# Designing a minibinder against SsrA-binding protein

The target is SsrA-binding protein from Bacteroidota.

Target sequence: MSILNRKARFRYDFIEYYIAGIQLFGTEVKSIRQNKANIMESFCQMKHGELYSINMYIAEYKFGTNWNHSSRRERKLLLKKKELMKINKKLKNTGLTLIPIELFFNDKGYIKMKIALAKGKKIYDKRESLRKKDFLREVKRSLKFKNRI

Starting binder: SISRAEFERKINAILADPDNADLDDVLAVVQYALDHALDDDDFKVELDEYIDEMEGRSDSLPFQLLRYMLKFIVHTDEEARARAREVVAEIAAQ

Backbone model:
Amino acid sequence: MSILNRKARFRYDFIEYYIAGIQLFGTEVKSIRQNKANIMESFCQMKHGELYSINMYIAEYKFGTNWNHSSRRERKLLLKKKELMKINKKLKNTGLTLIPIELFFNDKGYIKMKIALAKGKKIYDKRESLRKKDFLREVKRSLKFKNRI
Amino acid sequence: SISRAEFERKINAILADPDNADLDDVLAVVQYALDHALDDDDFKVELDEYIDEMEGRSDSLPFQLLRYMLKFIVHTDEEARARAREVVAEIAAQ
Repeated sequence: MSILNRKARFRYDFIEYYIAGIQLFGTEVKSIRQNKANIMESFCQMKHGELYSINMYIAEYKFGTNWNHSSRRERKLLLKKKELMKINKKLKNTGLTLIPIELFFNDKGYIKMKIALAKGKKIYDKRESLRKKDFLREVKRSLKFKNRI
Repeated sequence: SISRAEFERKINAILADPDNADLDDVLAVVQYALDHALDDDDFKVELDEYIDEMEGRSDSLPFQLLRYMLKFIVHTDEEARARAREVVAEIAAQ
């Protein structure tokens, strides 16, 4: 079971990947097991030498009677100090951003987050659009020939 | 071009019975996807979810054409374009 950021690959070119732990409350773990989380609008941010997921949605757990988490709270990401220093340096010097890609359970049952250093894609490619339109036209024409008798 | 409601009905009908996918419905669905996905990331996500559902469901030629055309449209998957061309050639040979 995993929760994917399906939007990210349409918006970014990915340069480098990291696997992070994530600091979660028990109610959040339970909601993630029910597939009730969404990472498509989230991003990562460095704050005082630590890395956080921002705007990640984890649904309140409906059977949480005494306490529940805030659905979009900031959550600390757990990486080695060397990795944090590397990421911090790259984020300052290159205009890159750090984007959650996948929230998953590893082989040992721990929740991990795959994150990527990413660069924004160019917004529009007219040549790519025209190639797709031309190809559909080619396909339709080829199949029309099949039906001629 | 078909409406959004017709798109949903046709693609779900294809997914419900992929071995008997109708070629005209496939082409209509593909045309709709092309007309609406190129600058709409939310629709691209919807199509990507449909693409995932298609894996391993059928070897029928109209269904394979749908799968490869959507992969090309949504992901600019050049291998999928090449396979779509092969499927078209095979359909035409029947």

All structures and changes in binding described here were computed, not measured.

## Along the binder's helices

In round 1, L to E at position 65, T to R at 76, I to V at 91 and A to L at 92 together seemed to diminish predicted affinity. The binder's T76 had nestled against and hydrogen-bonded to the target's E128 and K132, whereas R76 kept only a salt bridge to E128. E65 put a charge beside the target's greasy V139. Either change could have outweighed L92's new contacts with target S142 and K146.

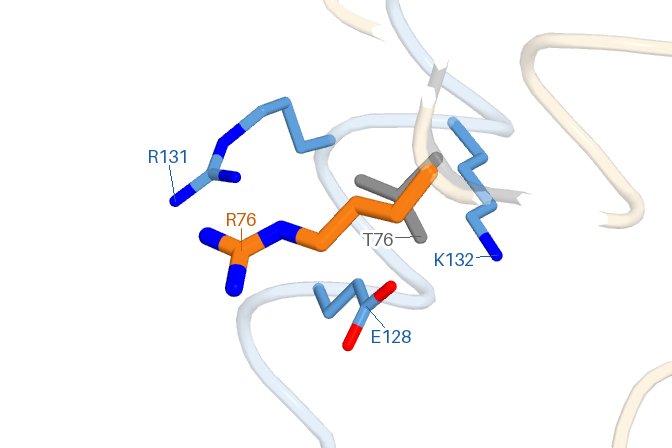
T to R at position 76 beside target E128, R131 and K132, with the old side chain gray, the new one orange and target residues blue. Throughout, dashed lines are the polar contacts of just the one model drawn; the description keeps to bonds found in a majority of the models.

Round 2 evaluated L to G at position 27, D to R at 52 and F to G at 72, and the result was a far looser predicted binder than the running best. No reliable bound arrangement emerged. The glycines removed side chains that had covered target L143, K132 and F135, while R52 put a positive charge where aspartate had paired with target R6.

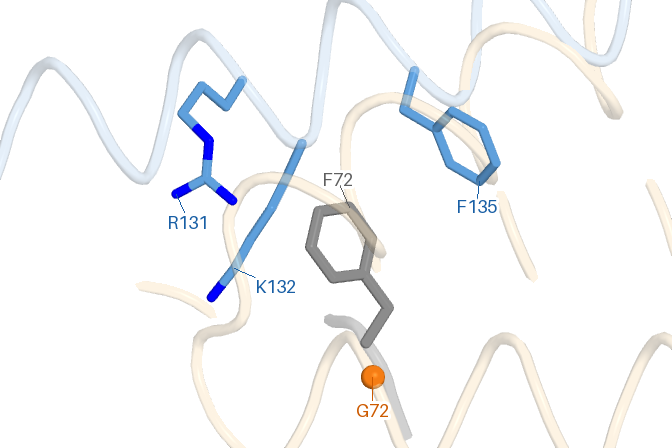
F to G at position 72, overlaid on the earlier pose, with target R131, K132 and F135.

Round 3 set V to F at position 30, L to W at 34, D to Y at 42 and V to L at 45 against the running best: a large predicted advantage to the running best. The variant could not be placed with confidence. Bulkier side chains may have crowded the target's L136 and its R6–F10 stretch, and Y42 gave up the charge that had paired with target K7.

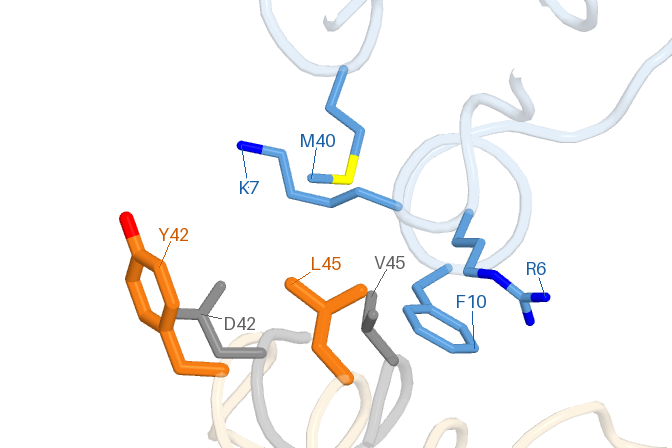
V to L at position 45 and D to Y at 42, with target R6, K7, F10 and M40.

When round 4 introduced Q to A at position 31, K to E at 44 and L to K at 65, the computed verdict was severe impairment, again without a trustworthy pose. Alanine could not reproduce Q31's hydrogen bond to target K140, and K44 had rested on target F10. L65 had only grazed the target, so charging it may instead have disturbed the binder's own packing.

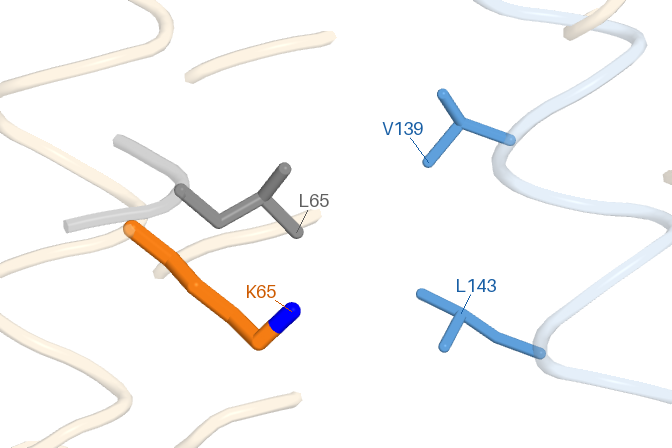
L to K at position 65, overlaid on the earlier pose, with target V139 and L143.

In round 5, L to V at position 38, H to R at 75, R to P at 85 and I to P at 91 presumably made the binder far inferior to the running best in modelled binding. Its placement was uncertain. The prolines probably disrupted binder helix 5, which had met target F135, E138 and L143, and R75 brought a like charge toward target R9.

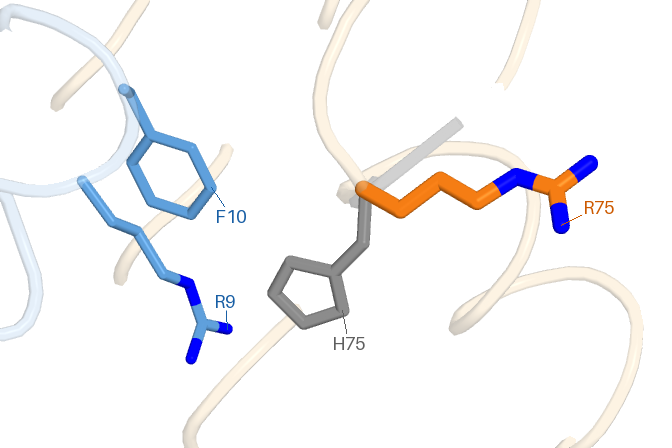
H to R at position 75, with target R9 and F10.

## The loop at position 76 and the surrounding helices

In round 6, T to Y at position 76 seemed to leave predicted affinity intact. The ring lay along target E128, R131 and K132 and hydrogen-bonded to R131, but threonine's hydrogen bonds to E128 and K132 were gone. It looked like an even trade, and the starting design remained the running best.

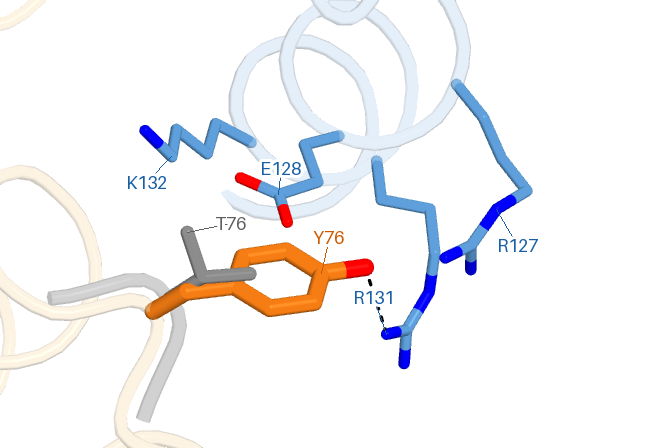
T to Y at position 76, with target R127, E128, R131 and K132.

Round 7 evaluated L to M at position 27, D to Q at 48, E to T at 78 and A to I at 92, giving about as tight a predicted binder as the running best. M27 reached beyond target L143 to V139, K140 and I149. However, the binder lost its salt bridges to target R6, R9 and R131, perhaps cancelling the extra packing. The variant was not kept.

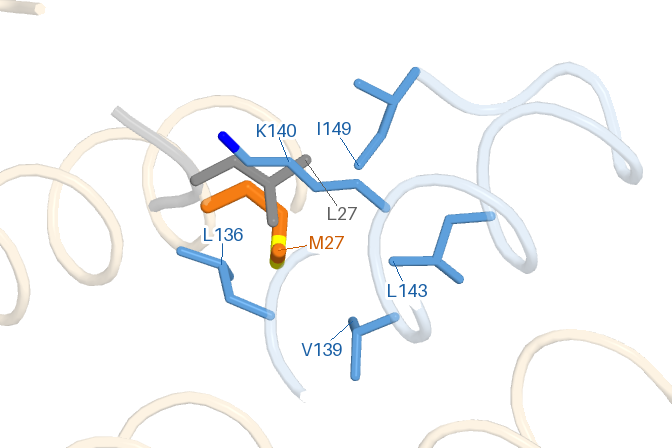
L to M at position 27, with target L136, V139, K140, L143 and I149.

Round 8 set D to L at position 41, T to Y at 76 and R to K at 81 against the running best: predicted advantage to the variant, which took its place. L41 traded a salt bridge with target R11 for packing against K7, F10 and R11, whose ring and long carbon stems suit leucine. K81, like the arginine before it, touched target F135 near the similarly charged R131. Since Y76 alone had been neutral, the gain probably required L41, K81 or both.

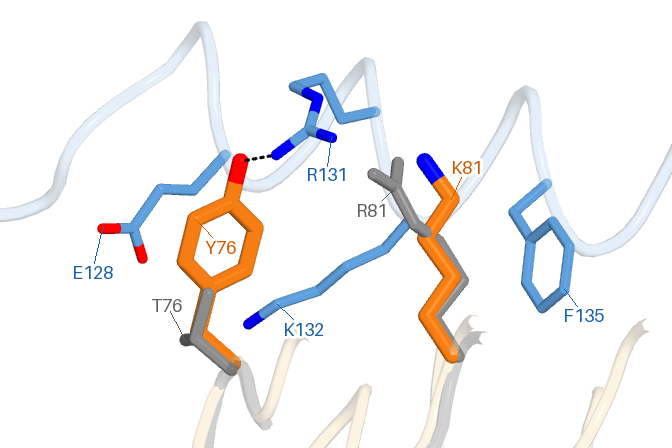
T to Y at position 76 and R to K at 81, with target E128, R131, K132 and F135.

## Facing the target's K132–K140 stretch

When round 9 introduced L to I at position 23, Q to W at 31, A to D at 92 and Q to D at 94, the computed verdict was impairment. W31 leaned on target L136 and K140 but lost glutamine's hydrogen bond to K140, one plausible cost. I23 still met target L143, and the aspartates merely brushed K146.

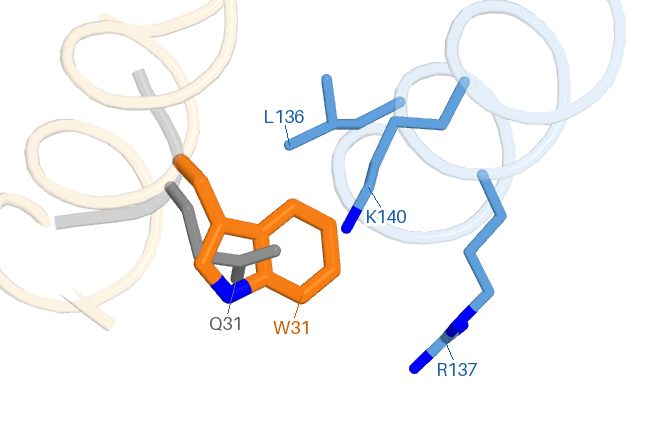
Q to W at position 31, with target L136, R137 and K140.

In round 10, L to Q at position 34, D to E at 52, F to W at 72 and Q to M at 94 presumably made the binder inferior to the running best in modelled binding. Polar Q34 lost leucine's contact with target K132 and probably suited L136 less well. E52 and W72 kept the old partners, though the binder's Y76 lost its hydrogen bond to target R131.

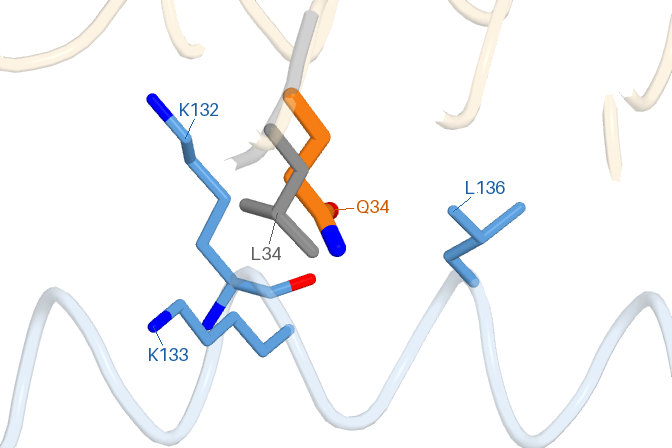
L to Q at position 34, with target K132, K133 and L136.

## Around the target's F10 and L143

In round 11, H to Y at position 75 seemed to enhance predicted affinity, and it was carried forward. Both rings sat against target R9 and F10, but the larger tyrosine may have covered them better. Elsewhere, the binder's D39 reached target Y124, D48 met F10, and K44 hydrogen-bonded to the backbone of I123, suggesting a snugger local fit.

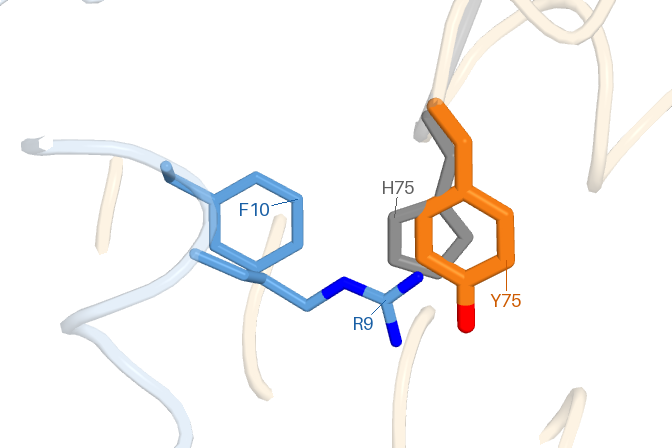
H to Y at position 75, with target R9 and F10.

Round 12 evaluated F to A at position 43, E to K at 49, E to K at 78 and A to E at 92, yielding a tighter predicted binder that became the running best. E92 settled against target S142, K49 still touched R6, and A43 stayed clear of the target. K78 gave up the salt bridge to target R131, while the binder's K81 no longer sat close to that like charge. These contacts did not clearly explain the gain.

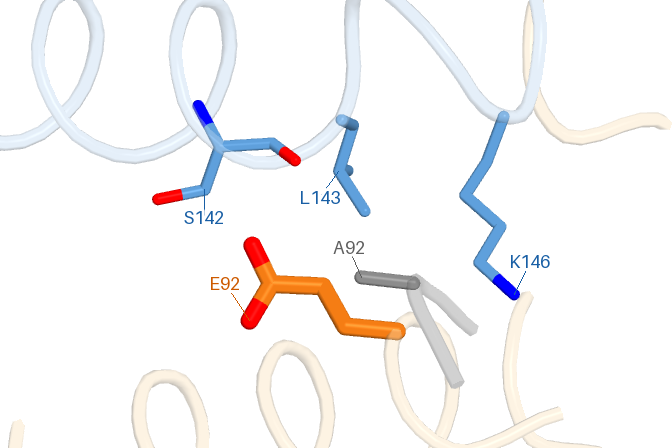
A to E at position 92, with target S142, L143 and K146.

Round 13 set L to I at position 27, K to R at 44 and D to E at 52 against the running best: predicted advantage to the running best. R44 added a hydrogen bond to the backbone of target I123, I27 picked up K140, and E52 stayed paired with R6. The binder's V88 lost touch with target L143, but otherwise the contacts offered little explanation.

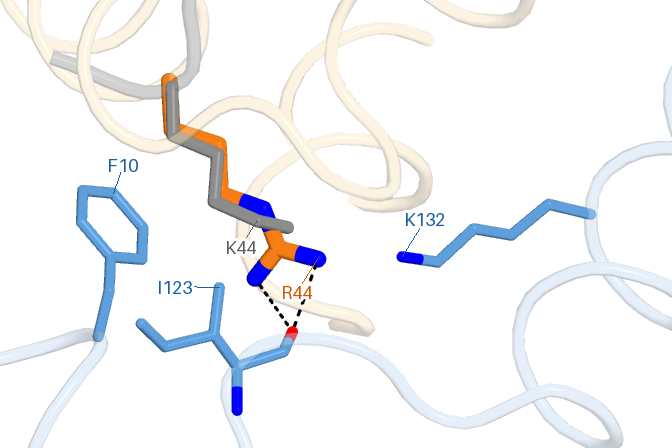
K to R at position 44, with target F10, I123 and K132.

When round 14 introduced V to L at position 88, the computed verdict was essentially no change, and valine stayed. Leucine added target S142 to valine's partners, V139 and L143, but the binder's I91 lost contact with L143. The extra bulk apparently just redistributed the packing.

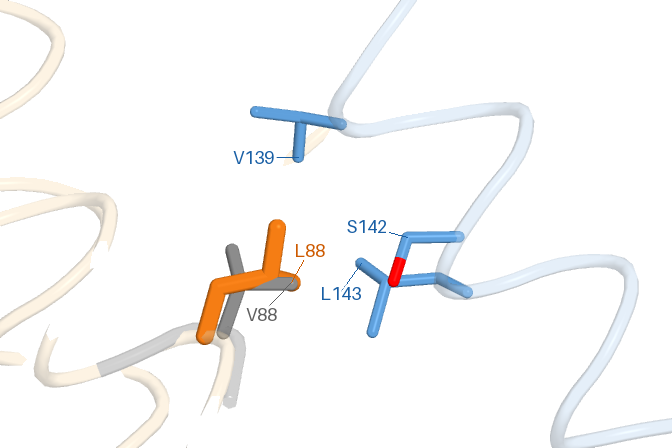
V to L at position 88, with target V139, S142 and L143.

In round 15, L to I at position 23, Q to E at 31, L to N at 65 and V to I at 74 presumably made the binder far inferior to the running best in modelled binding. E31 left target L136 and K140 for a salt bridge with K144. The binder's V30 moved from target L136 to L143, and L34 abandoned K132 and K133. Binder helix 2 had apparently slid along the target, though no single substitution could be blamed.

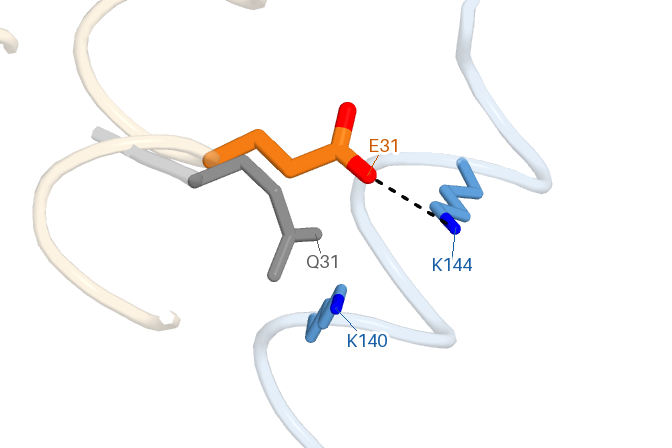
Q to E at position 31, with the old binder overlaid on the new pose, beside target K140 and K144.

## The whole interface

The best design came from round 12 and carried A43, K49, K78 and E92, plus the earlier L41, Y75, Y76 and K81. It had a confidently modelled interface and was predicted to bind far better than the start.

Final binder: SISRAEFERKINAILADPDNADLDDVLAVVQYALDHALDDLDAKVELDKYIDEMEGRSDSLPFQLLRYMLKFIVYYDKEAKARAREVVAEIEAQ

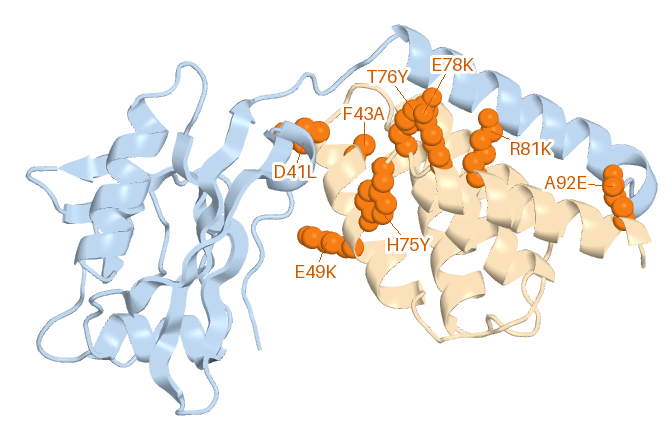
The final complex, with the target pale blue, the binder pale orange and side chains that differ from the start as orange spheres.

The predictions favored a hydrophobic face against the target's F135, L136, V139 and L143, supplied by binder L23, L27, V30, L34, M69, F72, V88 and I91. Around target F10 they favored L41, V74 and Y75, with that tyrosine the only gain traced to a single substitution. Binder D42, D48 and D52 offered acidic partners to target K7, R6 and R9, while Q31 and R85 engaged K140 and E138. Position 76 accepted threonine or tyrosine, and 88 valine or leucine.

The predictions disfavored variants with glycines at packing sites, prolines in helix 5, several enlarged interface residues at once, polar or charged residues at 65, or replacements for Q31 or L34. Those substitutions all came in groups, so each is a reason for caution rather than a firm rule.